# Mutations in a minibinder against a Streptomyces SRPBCC family protein

Target, an SRPBCC family protein from Streptomyces: MPTLEEQIDITAPGDVVWDHLHQVEDYPRFVGGVREARREGTSGVHMDLETSGGMARGLDAATTDLRPNETMTWRTTETPHLSGSVSLLPIDSTHTRMQLRMDYDPGEAHNAFGGPKGFAQSSAIERTVREDLHQFKDLVEQAHPTT

Starting binder: SKWTFWEYIFYDEAVPAVERLREMARRGEGPEEVRREAREAARFLRGMLKKEPDEDVRRLYEEHRALANS

Structure prediction before any mutation:
Amino acid sequence: MPTLEEQIDITAPGDVVWDHLHQVEDYPRFVGGVREARREGTSGVHMDLETSGGMARGLDAATTDLRPNETMTWRTTETPHLSGSVSLLPIDSTHTRMQLRMDYDPGEAHNAFGGPKGFAQSSAIERTVREDLHQFKDLVEQAHPTT
Amino acid sequence: SKWTFWEYIFYDEAVPAVERLREMARRGEGPEEVRREAREAARFLRGMLKKEPDEDVRRLYEEHRALANS
């Protein structure tokens, strides 16, 4: 199964970045296509996705703080089946490296991306994730300016 | 591209759905459900095309639209 890996350096302390990751209500501000997000229960997240054509779709995910302030994992509880992790590495007291790992399977049934067009769409998916990470970085840094 | 991460994922989900819905229609299984699901997929795909033209998306849209009108 192919794994997408992206990283970004954020000028903020690790605990600040960690706290922002858990402010689920802010996800619409940086996750493209999310209109609203809320916690449900202890480990659940519900997202209202606004897709093309004005279609709204709900999606549920479960999160686990595998190592508090260091690693959070997540997975969708229904189709589409996606999972991943976010890991924080403190570079110093004011800088944090965030690494995102996401598992998706374009598989035989999903090889409609297939051929050269499919490969190009895989790169587009990577770009959308990188753009969202950049928006998250901007949100955190704007909330916690160091200068 | 003007498409979000989730639009790419839902597009990928809609691809195999064509064959599943065709099989359901062929067997006479849930004809209203087939039409409803295909209509929803077609609306989504049409919205993608309005953001950015794409031959593969257009073809998939036409397949779902045909099922929605079956």

All structures and outcomes are computed rather than measured, with each effect drawn from a comparison of predicted interfaces.

## Asp56Glu

Asp56Glu is expected to leave binding about as it is. In the binder's third helix, Asp56 only grazes target Lys117, whereas the longer glutamate forms a salt bridge with it. The new pair brings no evident benefit, and the starting sequence remains the working design.

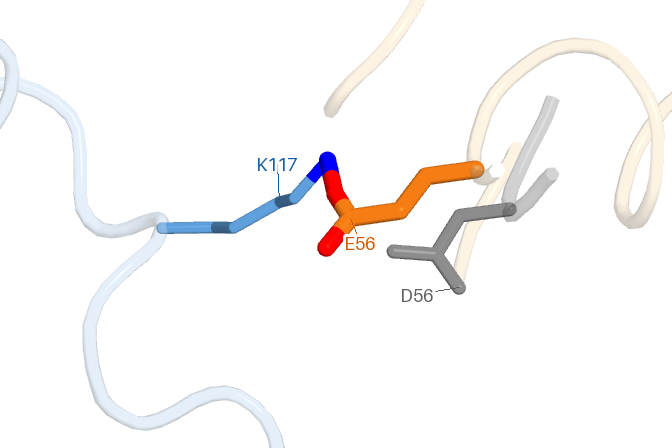
Asp56Glu beside target Lys117, with the old side chain in gray, the new one in orange and the target in blue. Throughout, dashed lines are the polar contacts of just the one model drawn; the text goes by what most predictions agree on, which may be fewer bonds.

## Glu7Leu + Asp12Phe

Given Glu7Leu + Asp12Phe, the model expects greatly diminished binding and cannot place the binder reliably. Both positions lie in the first helix, where Glu7 hydrogen-bonds to the side chain and backbone of target Ser52, and Asp12 to target His110. Neither hydrophobic replacement can make those bonds. The pair is discarded.

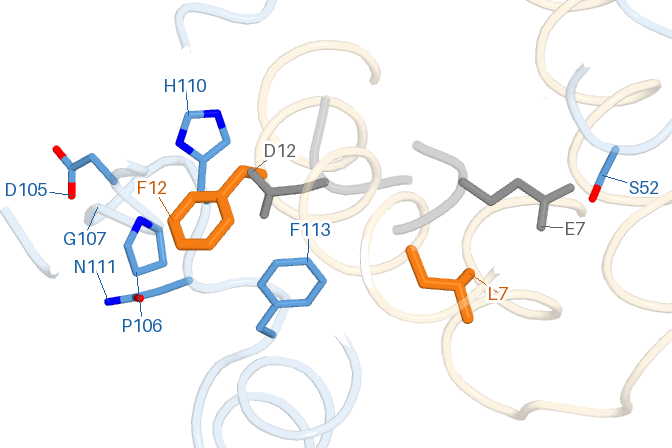
Glu7Leu + Asp12Phe laid onto the earlier pose, near target Ser52, His110 and Phe113.

## Trp6Phe

With Trp6Phe, predicted binding rises. Trp6, in the first helix, lies against target Leu49, Leu59 and Leu82, and phenylalanine keeps the first two. Binder Asp12 gains a hydrogen bond to target Tyr104, while binder Tyr8 loses target Thr128. The smaller ring may fit this leucine-lined patch more comfortably. The variant becomes the working design.

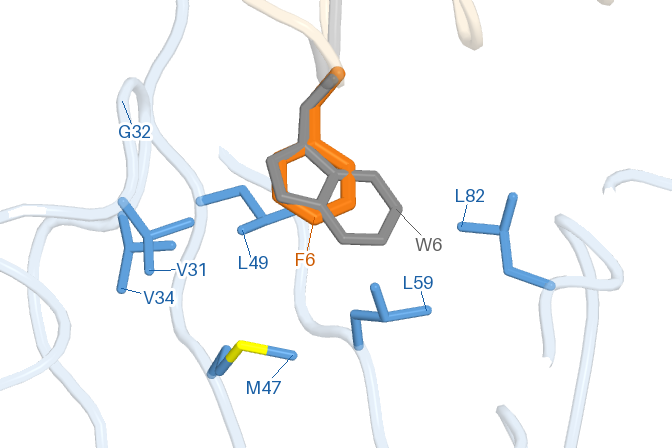
Trp6Phe among target Leu49, Leu59 and Leu82.

## Glu7Asp + Lys51Arg

Glu7Asp + Lys51Arg is expected to have little effect on binding. Aspartate preserves the hydrogen bonding to target Ser52, so a shorter acid still reaches. In the binder's second helix, Arg51 rests against the same serine, which Lys51 only brushes. Binder Tyr8 regains target Thr128, but binder Asp12 loses its bond to target His110. Neither mutation is kept.

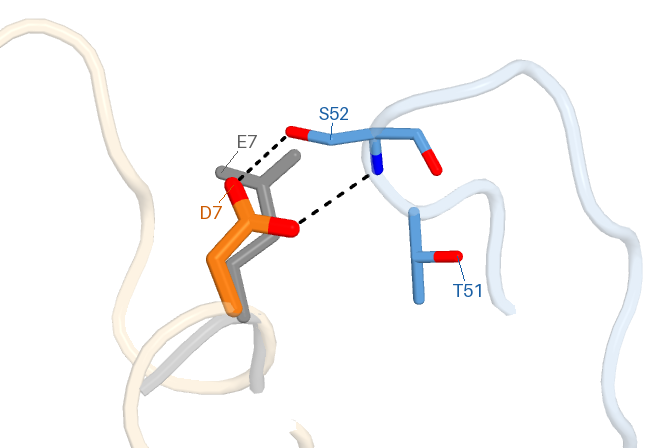
Glu7Asp beside target Thr51 and Ser52.

## Phe5Trp

For Phe5Trp, the model expects diminished binding. Phe5, in the first helix, sits against target Leu82, Met102 and Ile125. Tryptophan trades Ile125 for Val129 and adds hydrogen bonds to target Thr128 and Asp132. However, binder Asp12 loses its bond to target His110, and binder Asp54 its salt bridge to target Lys117. The larger ring may unsettle the rest of the interface, and Phe5 stays.

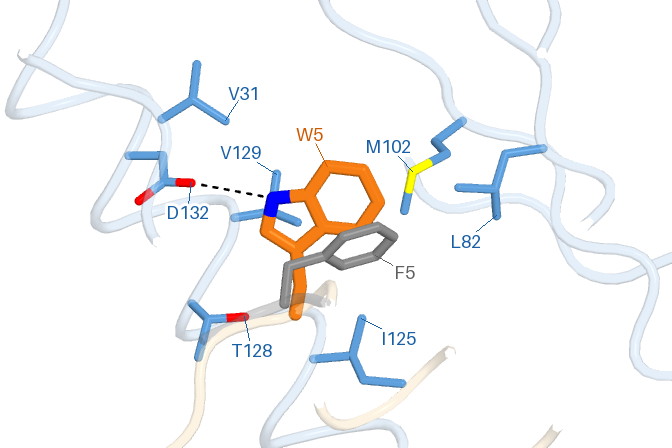
Phe5Trp among target Leu82, Met102, Ile125, Thr128, Val129 and Asp132.

## Phe6Leu

Predicted binding drops with Phe6Leu. Leucine keeps target Leu49 but no longer reaches Leu59, and binder Asp12 again loses its bond to target His110. Together with the tryptophan result, this suggests that the patch selects for size and shape, with a single aromatic ring filling it best. Phe6 is retained.

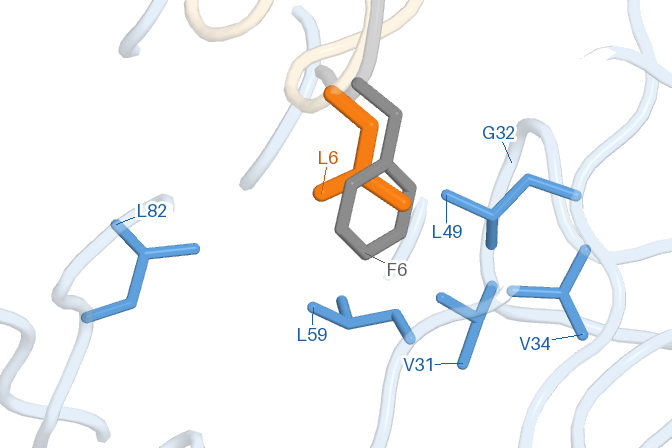
Phe6Leu near target Leu49, Leu59 and Leu82.

## Val34Ile + Lys51Arg

Val34Ile + Lys51Arg is expected to leave binding essentially unchanged. Position 34, in the binder's second helix, makes no lasting target contact with either side chain. Arg51 again settles against target Ser52, with small gains and losses elsewhere. Neither variant containing this arginine shows an advantage, and the working design is unchanged.

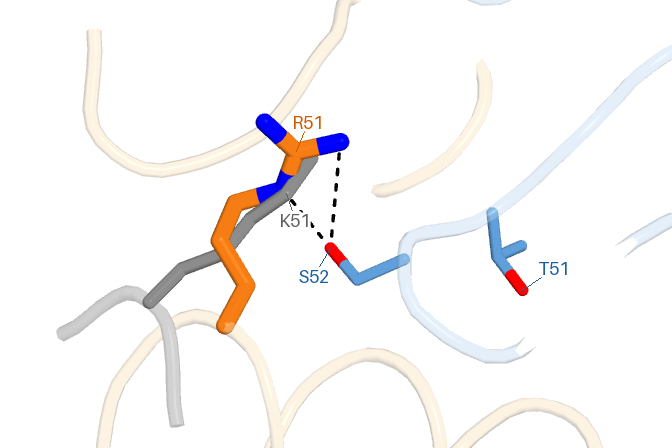
Lys51Arg beside target Thr51 and Ser52.

## Ile9Arg

Given Ile9Arg, the model expects far weaker binding and finds no dependable placement for the binder. Ile9, in the first helix, lies against target Pro80, Tyr104 and Phe113. A long, charged side chain is probably hard to accommodate among these largely nonpolar rings. The mutation is rejected.

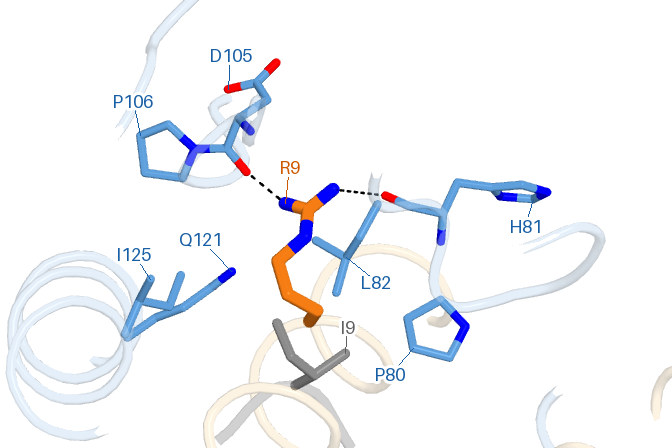
Ile9Arg near target Pro80, Leu82 and Ile125.

## Thr4Ile + Val15Phe

With Thr4Ile + Val15Phe, predicted binding falls sharply and the binding mode becomes uncertain. Thr4, in the loop before the first helix, lies against target Gly32 and Gly33, while Val15, within that helix, touches target Pro116. Both replacements add bulk and could crowd the target, but their effects cannot be separated. Neither is kept.

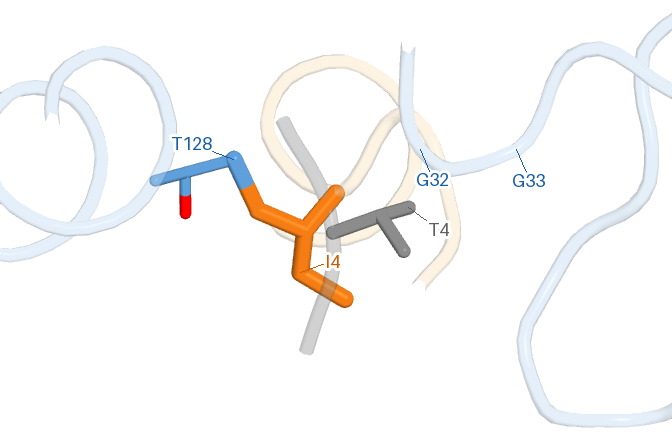
Thr4Ile near target Gly32, Gly33 and Thr128.

## Glu7Leu

Glu7Leu alone is expected to weaken binding greatly, again leaving no reliable pose. Leucine cannot accept hydrogen bonds from the side chain or backbone of target Ser52. Since aspartate preserves these bonds and is tolerated, the carboxylate appears to anchor the helix. This mutation could by itself explain the earlier result with Asp12Phe. Glu7 stays.

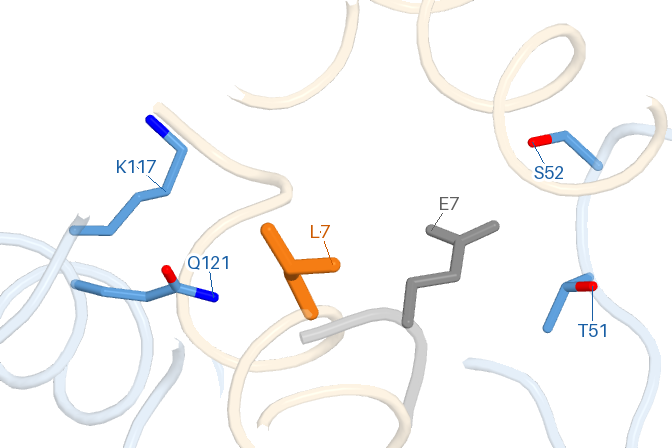
Glu7Leu laid onto the earlier pose, near target Thr51 and Ser52.

## Thr4Asn + Ile9Phe

For Thr4Asn + Ile9Phe, the model expects diminished binding. Asn4 keeps target Gly32 and Gly33. Phe9 keeps target Pro80 and Tyr104, loses Phe113 and adds Leu82 and Ile125. Meanwhile, binder Asp12 loses its hold on target Tyr104. The added ring may displace that interaction, although neither mutation is isolated. Both are discarded.

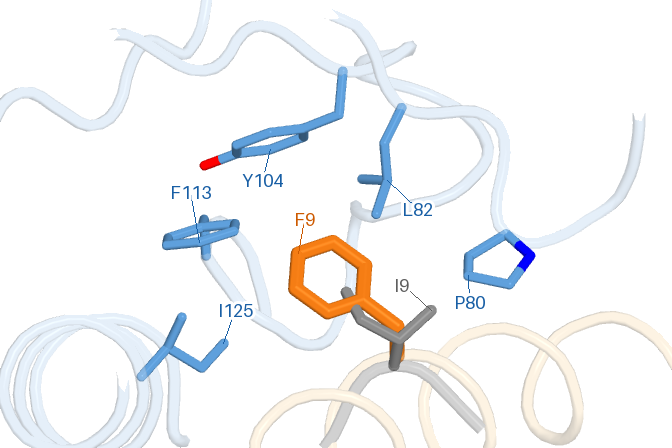
Ile9Phe among target Pro80, Leu82, Tyr104, Phe113 and Ile125.

## Glu7Asp + Asp12Glu

Predicted binding rises with Glu7Asp + Asp12Glu. Asp7 maintains the bonds to target Ser52, and binder Lys51 adds another. Glu12 gives up the hydrogen bonds of Asp12 to target Tyr104 and His110, resting instead against Tyr104 and Pro116. Binder Glu13 now bonds to Tyr104 and loses its salt bridge to target Arg57. The gain cannot be assigned to either mutation alone, and both enter the working design.

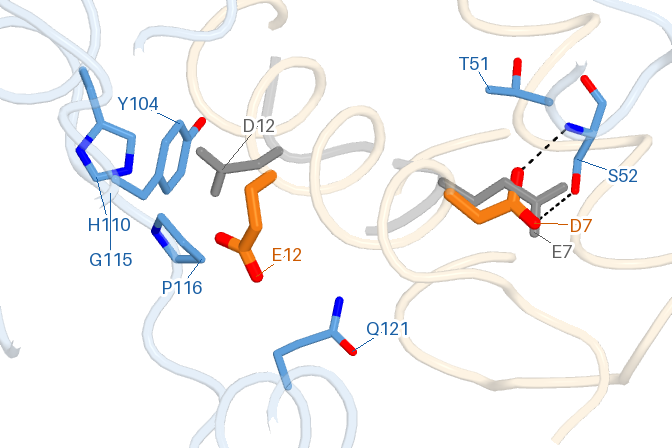
Glu7Asp + Asp12Glu with target Ser52, Tyr104, His110 and Pro116.

## Glu19Tyr

Glu19Tyr is expected to weaken binding. Glu19, farther along the first helix, touches target Phe113. Tyrosine might seem a natural partner for that ring, but it makes no persistent target contact. The lost contact may contribute to the decline, despite a new one between binder Tyr11 and target Pro116. Glu19 is retained.

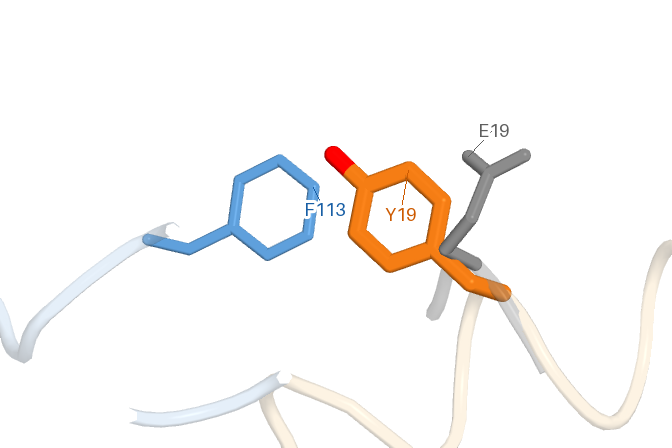
Glu19Tyr near target Phe113.

## Phe5Thr + Asp7Thr

Given Phe5Thr + Asp7Thr, the model expects diminished binding, and the binder shifts. Thr5 hydrogen-bonds to target Thr128 and Val129 but abandons Leu82, Met102 and Ile125. Thr7 merely skims target Thr51 and Ser52, so its hydroxyl does not reproduce the carboxylate's bonds. Either the lost hydrophobic burial or the lost anchor could be responsible. The pair is rejected.

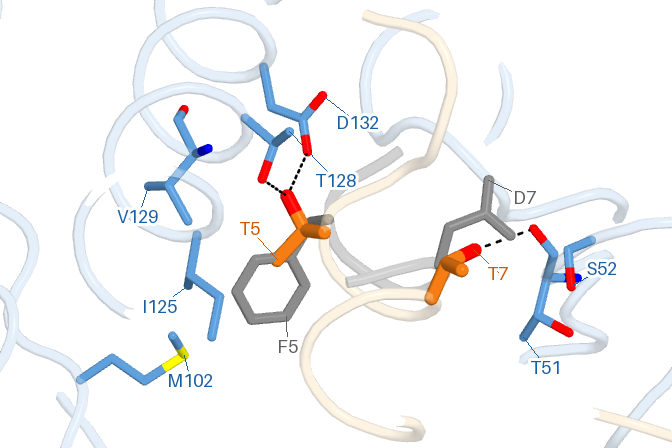
Phe5Thr + Asp7Thr with target Ser52, Met102, Ile125, Thr128 and Val129.

## Phe10Trp + Glu19Val

With Phe10Trp + Glu19Val, predicted binding drops steeply. Phe10, in the first helix, touches target Leu49, Thr51, Arg57 and Pro80, and tryptophan keeps all but Pro80. Val19 preserves the contact with target Phe113. The larger ring may fit poorly, but these modest contact changes do not explain the size of the effect. Neither mutation is carried forward.

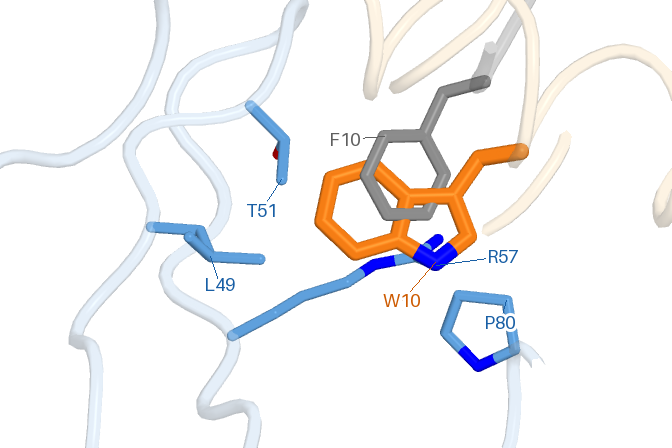
Phe10Trp among target Leu49, Thr51, Arg57 and Pro80.

## Glu12Gln

Glu12Gln is expected to weaken binding. The amide leaves target Tyr104 and Pro116 for Phe113, and binder Glu13 switches from Tyr104 back to target Arg57. Because glutamine is nearly the same size as glutamate, the negative charge probably matters, although Glu12 has no salt bridge to account for this. Glu12 stays.

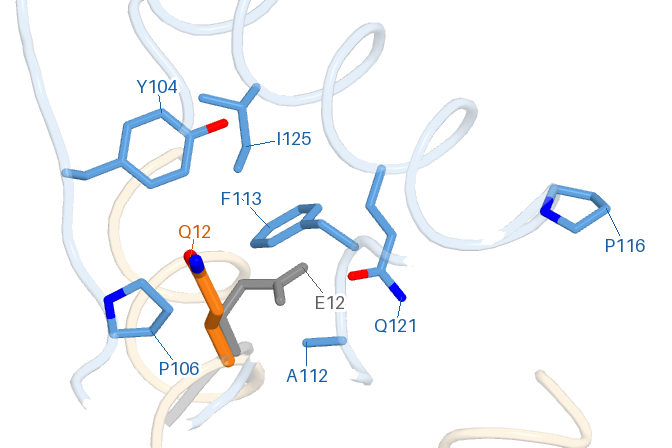
Glu12Gln near target Tyr104, Phe113 and Pro116.

## Glu13Met + Asp54Asn

For Glu13Met + Asp54Asn, the model expects improved binding. In the first helix, Met13 keeps target Pro80 and adds Thr79, giving up the bond of Glu13 to Tyr104. Binder Ile9 and Glu12 also leave that tyrosine, and binder Pro16 moves from target His110 to Glu108. Loop position 54 has no stable target contact before or after. Methionine plausibly suits the nonpolar proline ring, but both mutations also remove a negative charge, and neither is tested alone. Both join the working design.

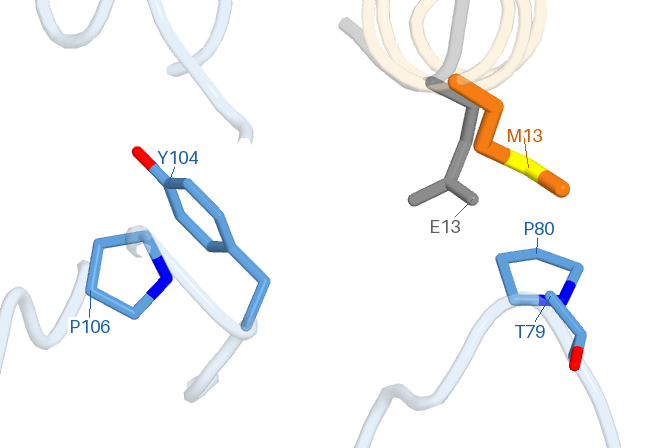
Glu13Met near target Thr79, Pro80 and Tyr104.

## Asp7Phe + Arg43Ile

Predicted binding falls heavily with Asp7Phe + Arg43Ile, and the binder changes position. Phe7 loses the hydrogen bonds to target Ser52 and lies against Glu50. In the second helix, Ile43 leaves target Met55 for Thr51 and bonds to Ser52 through its backbone. The result fits the other losses of an acid at position 7, though Arg43Ile may contribute. Both are discarded.

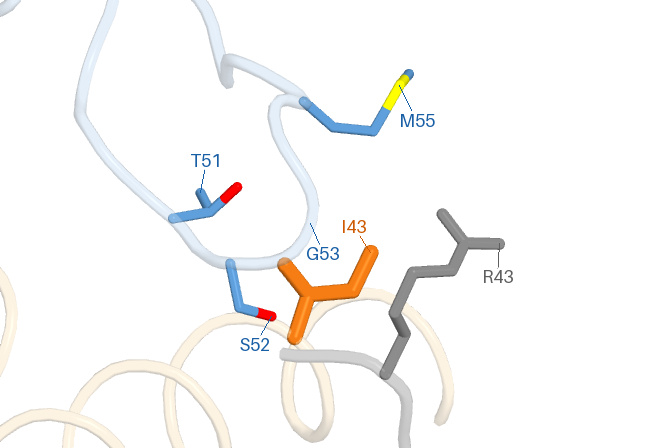
Arg43Ile near target Thr51, Ser52 and Met55.

## Phe10His

Phe10His is expected to weaken binding greatly. Histidine hydrogen-bonds to target Arg57 but gives up the close fit of Phe10 against Thr51, Arg57 and Pro80. Binder Glu40 gains a salt bridge to Arg57, while binder Lys51 loses its bond to target Ser52. The new polar interactions apparently cannot replace a nonpolar ring here, and Phe10 is retained.

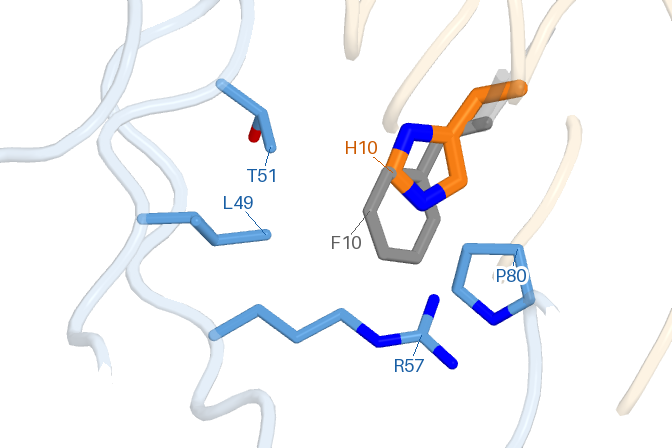
Phe10His among target Leu49, Thr51, Arg57 and Pro80.

## Final design

The best design carries Trp6Phe + Glu7Asp + Asp12Glu + Glu13Met + Asp54Asn. It is predicted to bind far better than the starting binder, and its interface is modelled with confidence.

Final binder: SKWTFFDYIFYEMAVPAVERLREMARRGEGPEEVRREAREAARFLRGMLKKEPNEDVRRLYEEHRALANS

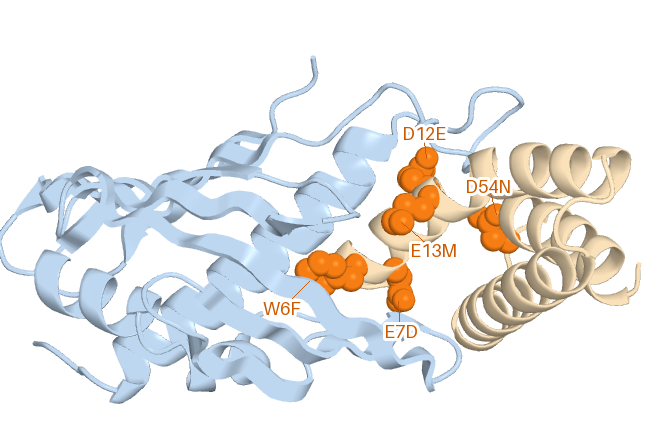
The final complex, with the target in pale blue, the binder in pale orange and the side chains that differ from the start as orange spheres.

## What the predictions favor

The binder's first helix carries most of the interface, and the predictions favor three phenylalanines along it. Phe5 meets target Leu82, Met102, Ile125 and Val129, Phe6 meets target Leu49 and Leu59, and Phe10 meets target Thr51, Arg57 and Pro80. Binder Ile9 and Met13 add nonpolar cover over target Pro80. Binder Tyr8, never varied, lies along target Ala124, Ile125 and Thr128 and bonds to Arg127.

The main polar requirement is an acid at binder position 7, either aspartate or glutamate, bonded to target Ser52. Glutamate is preferred over glutamine at position 12. From the second helix, Glu40, Arg43, Phe44, Met48 and Lys51 support the interface around target Thr51, Ser52 and Met55.

The predictions disfavor losing the acid at position 7, arginine at 9, tyrosine at 19, and the larger, smaller or more polar replacements tried for the three phenylalanines. An added hydrogen bond or salt bridge is not sufficient reason to keep a mutation, especially when it costs a well-fitted hydrophobic contact.